Designing a minibinder against bacterial NrdH-redoxin

Target sequence, NrdH-redoxin: MNKSEVQRRVIVFTSSTCPWCEKVKRYLREKRIRFREVDVSRDANAARDLARRGHRGVPVVFINNRPVVGFNKPEIDRLLGIR

Starting binder, 94 residues: SERIERLFLAVHAGDDDEYDRIMRRLPPSEQRRQYRLQERSMRRHAKRQALLRRVRAALAAGDGAALRELGREYRDILAAEAEEDEALLRRLLQ

Structure prediction before any mutation:
């Protein structure tokens, strides 16, 4: 009903006042994908971790530890197994 | 350009149907270009959020000198972004 047949761990790095972050979250909810949100505007350690990984902004979507930068629908769909 | 503005407005307004409609009509090379422009926007947003955090701290502390310095930093950020935009336009118009 809500999930594909593939087990997934989904983490979305977000910040306050972030329209692209909101779009990612809306898309995942529409597809009934559960995810954990990490708000880097409220978590300085998360912001540093993201920067150390080479990411200079949000959103970044990690799907089974694979990053997708921004709202990149084809990549999100591919990693989630959505047709 | 007009397509970039319409995509930005659709995202800002939360109009997912309009965003999807525009993106679906773009050839793959243009879709990749839109993702690169999104990444530029994300970097600018992150820089401005970092500055805003420092402004809020200076306001809470009543630190007028810090606020003046932050105002100068903001102007520098705007100038750098304008230079970047001009360079992009130059490439596109050649």
């Amino acid at each position: 009903m809500n999930k594909s047949e593939v087990q997934r761990r989904v983490i979305v790095f977000t910040s306050s006042t972030c329209p692209w972050c909101e779009k990612v979250k809306r898309y995942l909810r529409e597809k009934r994908i559960r995810f954990r949100e990490v708000d880097v505007s409220r978590d300085a350690n998360a912001a540093r971790d993201l920067a150390r990984r080479g990411h200079r902004g949000v959103p970044v979507v990690f799907i089974n530890n694979r990053p997708v930068v921004g709202f990149n629908k084809p990549e999100i769909d591919r990693l989630l197994g959505i047709r | 350009s007009e397509r970039i503005e319409r995509l930005f407005l659709a995202v800002h307004a939360g109009d997912d149907d309009e965003y999807d409609r525009i993106m679906r009509r773009l050839p793959p090379s243009e879709q990749r270009r839109q993702y690169r422009l999104q990444e530029r926007s994300m970097r600018r947003h992150a820089k401005r959020q970092a500055l805003l955090r420092r402004v809020r701290a200076a306001l809470a502390a009543g630190d007028g000198a810090a606020l003046r310095e932050l105002g100068r930093e903001y102007r520098d950020i705007l100038a750098a972004e304008a230079e970047e935009d001009e360079a992009l336009l130059r490439r596109l118009l050649q």

The site on the target includes a helix bearing P19, W20, K23 and R26, along with a largely nonpolar stretch formed by V58, P59, V69, G70 and F71. The binder meets it with helices 1, 2 and 3. All structures and binding effects described here are computed, not measured.

1. Problem: Binder residues A87 and L89 sit in helix 4 and make no lasting contact with the target. Does A87→E/L89→R disrupt association?

Solution: Yes, it is predicted to be severely disrupted, and no reliable bound arrangement emerges. Target contacts do not explain this, though charges at two nonpolar positions may unsettle the binder's own fold.

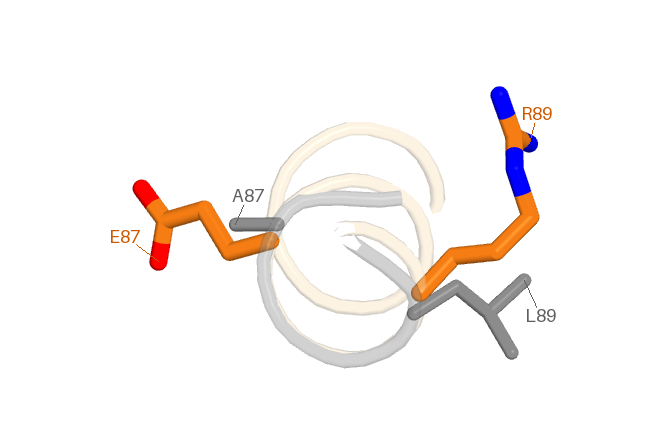
A87→E/L89→R on the earlier pose, with old side chains gray and new ones orange; target residues, blue in other close-ups, are too distant to appear. Each close-up shows one of several predicted models, with close polar atoms joined by dashes; a bond that most other predictions lack is treated as absent in the text.

2. Problem: Binder Y19 in helix 2 lies against target W20, K23 and F71, and binder R43 in helix 3 meets target R56. Would Y19→R/R43→E help or hurt?

Solution: Hurt, and badly, the prediction says. The binder finds no convincing placement. Arginine may be a poor substitute for a ring beside two aromatics and a positive lysine, but either mutation could be responsible.

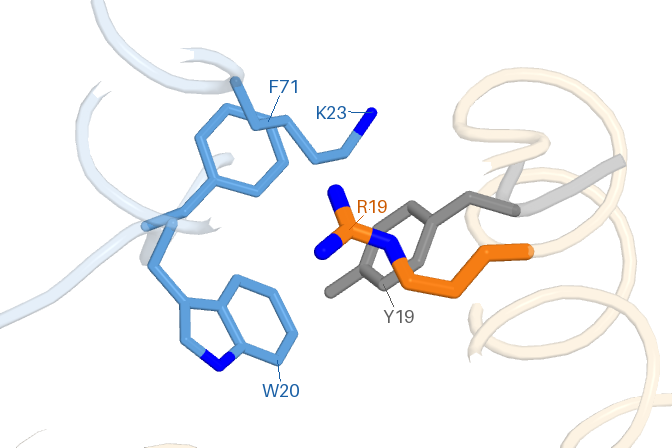
Y19→R on the earlier pose, with target W20, K23 and F71.

3. Problem: In binder helix 3, E39 touches target V69, while M42 nestles among target V58, P59, V69 and G70. Is E39→A/M42→P worth making?

Solution: Probably not; binding is predicted to fall. The binder shifts, putting A39 on target V58 and P42 on target S15. Hydrogen bonds form to the backbone of target V58, but binder V11, D16 and Y19 part from target P19, R26 and K23, respectively. Proline probably distorts the helix, and it lacks methionine's reach.

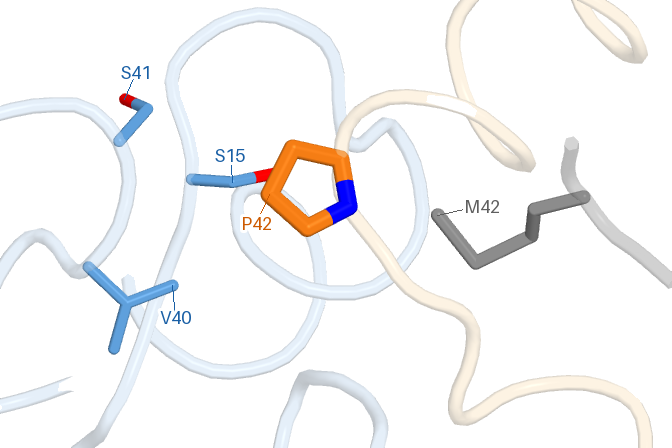
M42→P with the old binder laid onto the new pose, near target S15, V40 and S41.

4. Problem: Binder Q38 in helix 3 rests on target W20, G70 and F71 and hydrogen-bonds to the F71 backbone. Binder S41 grazes target W20. What's the binding verdict on Q38→I/S41→W?

Solution: Unfavorable: much weaker predicted binding, with no dependable complex. Isoleucine's side chain cannot make that hydrogen bond, and the added tryptophan may crowd target W20.

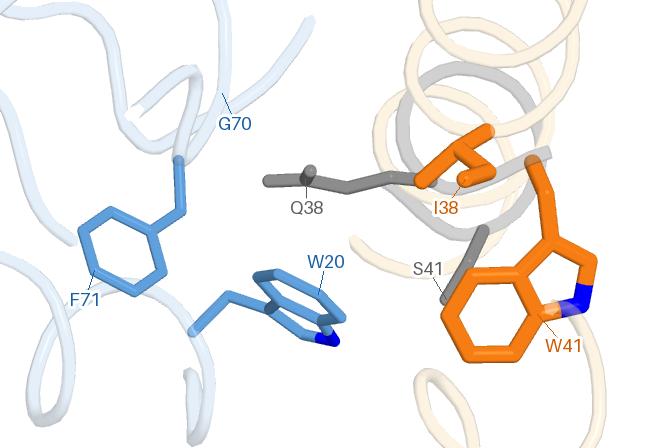
Q38→I/S41→W with target W20, G70 and F71.

5. Problem: The starting binder is still the best design so far. Its E39 touches target V69, while its L93 in helix 4 has no regular target partner. Does E39→R/L93→A disrupt association?

Solution: No, association is predicted to improve, and both mutations are carried forward. R39 still lies on target V69, A93 stays off the interface, and binder Y35 loses target P74. These contacts offer no clear explanation. Arginine's longer hydrocarbon stem may suit valine better, but its effect cannot be separated from that of L93→A.

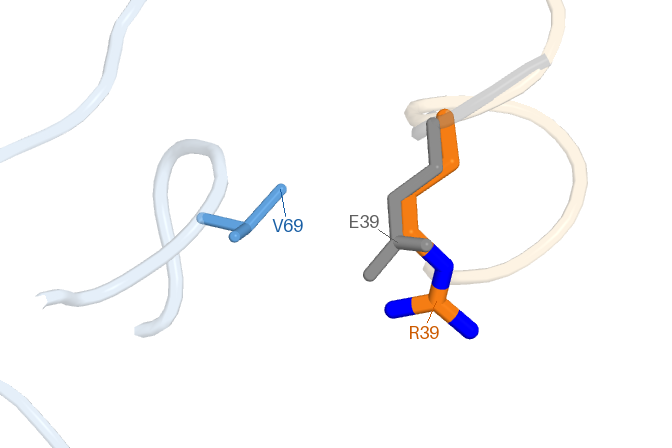
E39→R beside target V69.

6. Problem: Binder V11 in helix 1 sits on target P19 and W20. Binder H45 in helix 3 touches target C18 and hydrogen-bonds to target S15 and the S16 backbone. Would V11→I/H45→M help or hurt?

Solution: Hurt, according to the computation. I11 also reaches target K23, as does a new salt bridge from binder D20, but M45 only brushes target T17 and P19. Losing histidine's hydrogen bonds plausibly outweighs the additions.

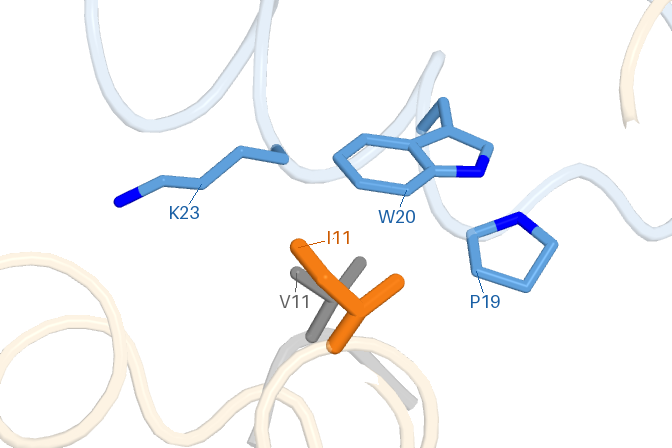
V11→I with target P19, W20 and K23.

7. Problem: Binder H12 in helix 1 leans on target P19, and binder A65 in helix 4 is outside the interface. Is H12→M/A65→T worth it?

Solution: Probably not; predicted binding falls sharply. Neither new residue keeps contact with the target. A flat histidine ring may fit against proline better than a flexible chain does, although threonine could also strain helix 4.

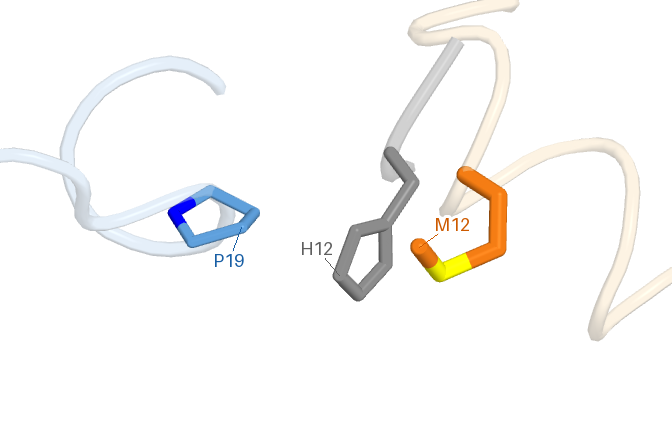
H12→M beside target P19.

8. Problem: Binder V11 covers target P19 and W20, while binder Q49 in helix 3 skims target S15, S16 and S41. What's the verdict on V11→L/Q49→T?

Solution: Unfavorable: weaker binding is expected. L11 extends to target K23, which also pairs with binder D20. However, T49 leaves the interface and binder H45 loses its hydrogen bond to target S15, which may account for the decline.

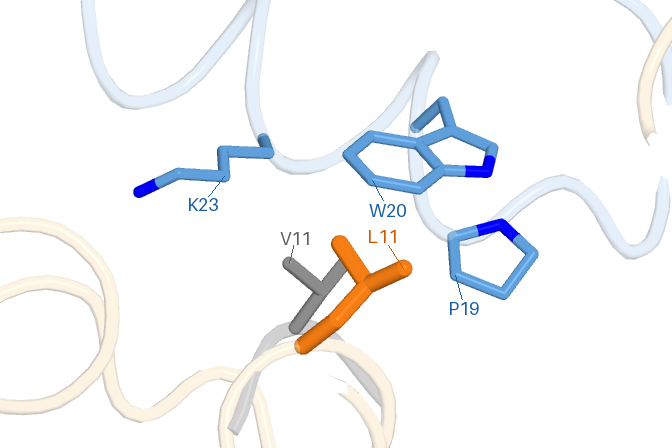
V11→L with target P19, W20 and K23.

9. Problem: Binder H12 contacts target P19, and binder M42 occupies the patch of target V58, P59, V69 and G70. Does H12→M/M42→K disrupt association?

Solution: Yes, modelled association suffers greatly, leaving no credible docking. Burying a charge in this nonpolar patch is likely costly. Still, H12→M also features in the large loss of round 7, so lysine cannot take sole blame.

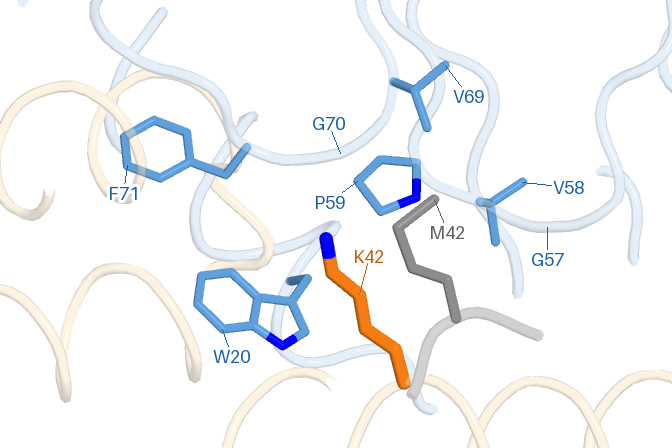
M42→K on the earlier pose, with target residues including V58, P59, V69 and G70.

10. Problem: In binder helix 3, Y35 lies against target N72, and R48 has no persistent target contact. Would Y35→S/R48→N help or hurt?

Solution: Hurt, by a wide predicted margin, and the binder's position becomes uncertain. Serine offers little of tyrosine's packing surface, and both new residues tend to be poor helix formers.

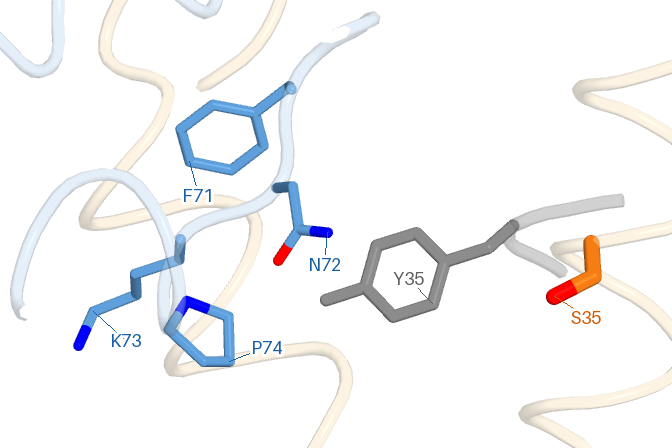
Y35→S on the earlier pose, with target F71, N72, K73 and P74.

11. Problem: Binder V11 meets target P19 and W20, and the binder's own R56 in helix 3 lightly touches target S41. Is V11→L/R56→H worth trying?

Solution: Probably not; a steep drop in binding is predicted. L11 again adds target K23, H56 holds no target contact, and binder Y19 comes off target W20. The drop exceeds that in round 8, suggesting that the accompanying mutation matters too.

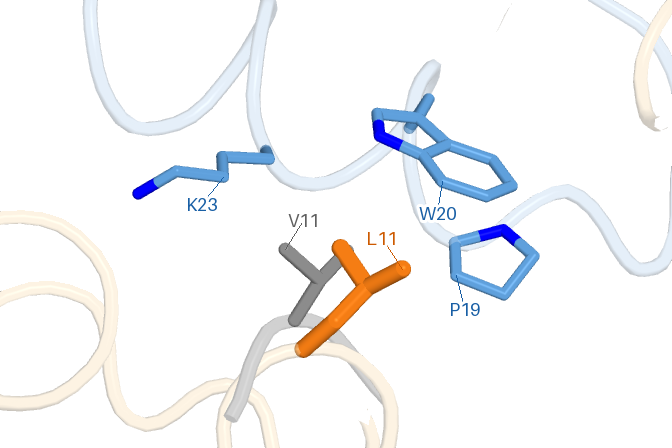
V11→L beside target P19, W20 and K23.

12. Problem: Binder H12 rests on target P19, while binder I22 in helix 2 stays clear of the target. What's the verdict on H12→P/I22→V?

Solution: Unfavorable: far weaker computed binding, without a trustworthy pose. Proline removes the histidine ring and probably disturbs helix 1, while the smaller valine may loosen internal packing.

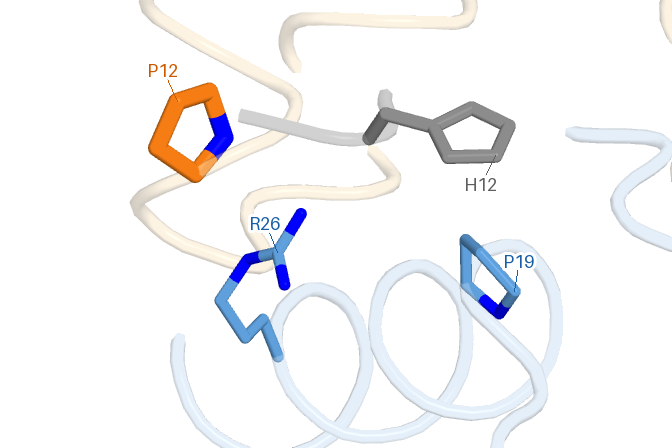
H12→P on the earlier pose, with target P19 and R26.

13. Problem: Binder Q38 engages target W20, G70 and F71, including the F71 backbone. One turn away, binder M42 covers target V58, P59, V69 and G70. Does Q38→M/M42→F disrupt association?

Solution: Yes, heavy disruption is predicted, and no well-defined complex forms. Nonpolar character alone seems insufficient: methionine lacks glutamine's hydrogen-bonding amide, and a rigid phenylalanine may not fit where a flexible chain does.

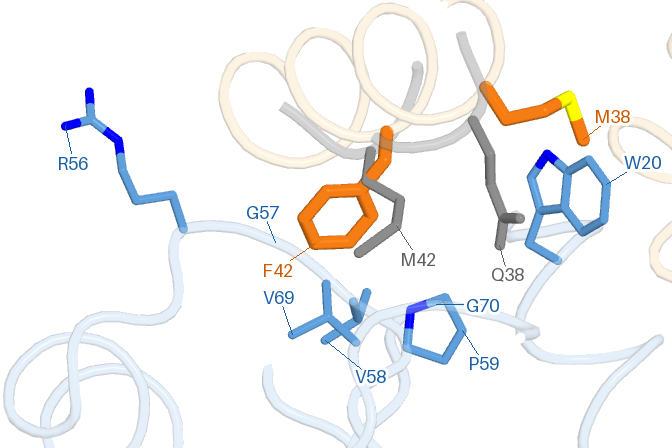
Q38→M/M42→F on the earlier pose, with target residues including W20, V58, P59 and V69.

14. Problem: Binder R39 lies on target V69, and binder R43 now just grazes target R56. Would R39→K/R43→L help or hurt?

Solution: Hurt, with a large predicted loss. Neither new residue holds on to the target. Binder Y35 regains target P74, but binder H45 loses its hydrogen bond to the target S16 backbone. Positive charge alone may not suffice at position 39, though R43→L could contribute as well.

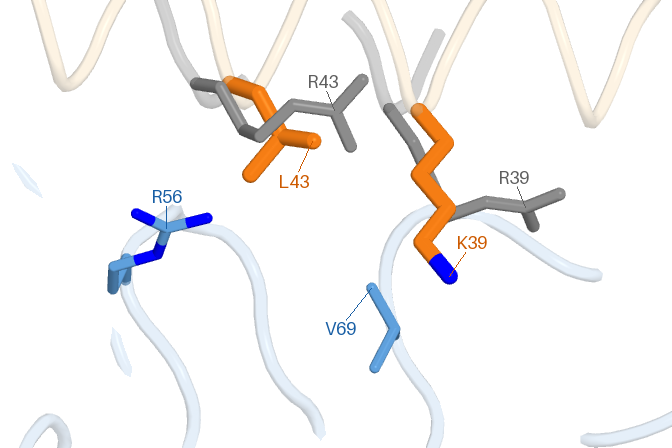
R39→K/R43→L with target R56 and V69.

15. Problem: Binder G14, in a loop, brushes target R26, and binder Y35 contacts target N72. Is G14→D/Y35→N worth it?

Solution: Probably not; binding is expected to fall a long way, and the binder cannot be placed with confidence. As in round 10, losing the tyrosine ring may matter. The loop may also need glycine's flexibility.

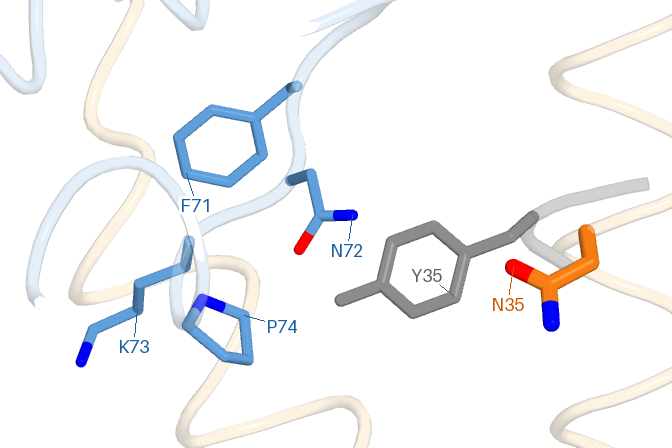
Y35→N on the earlier pose, with target F71, N72, K73 and P74.

16. Problem: Binder A13 in helix 1 has no stable target contact, and binder A46 in helix 3 only just reaches target R56 and G57. What's the verdict on A13→R/A46→W?

Solution: Favorable: stronger binding is predicted, and both mutations are kept. W46 spreads over target A47, L50, R56 and G57, and binder M42 picks up target G57. R13 remains off the interface. The broad indole ring covering more nonpolar surface is the likelier cause, though neither mutation is tested alone.

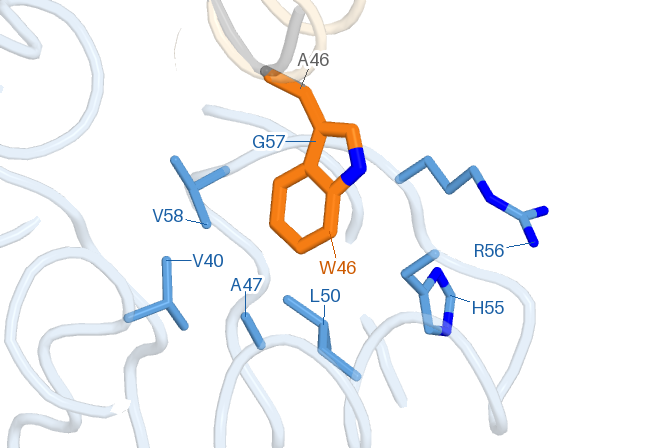
A46→W with target residues including A47, L50, R56 and G57.

The best design overall comes from round 16. It carries A13→R/E39→R/A46→W/L93→A and is predicted to bind far better than the starting binder, with a confidently modelled interface.

Final sequence: SERIERLFLAVHRGDDDEYDRIMRRLPPSEQRRQYRLQRRSMRRHWKRQALLRRVRAALAAGDGAALRELGREYRDILAAEAEEDEALLRRLAQ

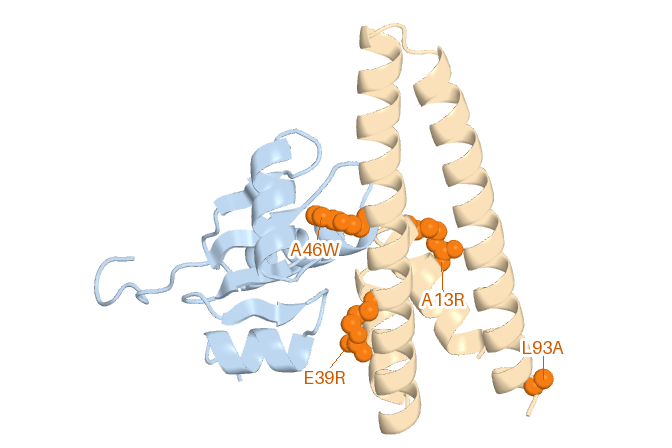
The whole final complex, with the target pale blue, the binder pale orange and side chains that differ from the start as orange spheres.

What does this target want from a binder? Along binder helix 3, the predictions favor glutamine at 38 to hydrogen-bond to the target F71 backbone, flexible methionine at 42 on the nonpolar patch, and histidine at 45 to hydrogen-bond to target S15. Around these, they favor tyrosine at 35 by target N72, arginine at 39 over target V69, and a large aromatic at 46 reaching target A47 and L50.

In binder helices 1 and 2, they favor keeping F8, compact V11 and the rings of H12 and Y19 around target P19 and W20, with acidic D16 pairing with target K23 and R26.

Because mutations come in pairs, each warning is an inference. The predictions argue against prolines in interface helices, charges at nonpolar packing positions (even away from the target), small polar residues at 35, and trading hydrogen-bonding side chains for nonpolar bulk.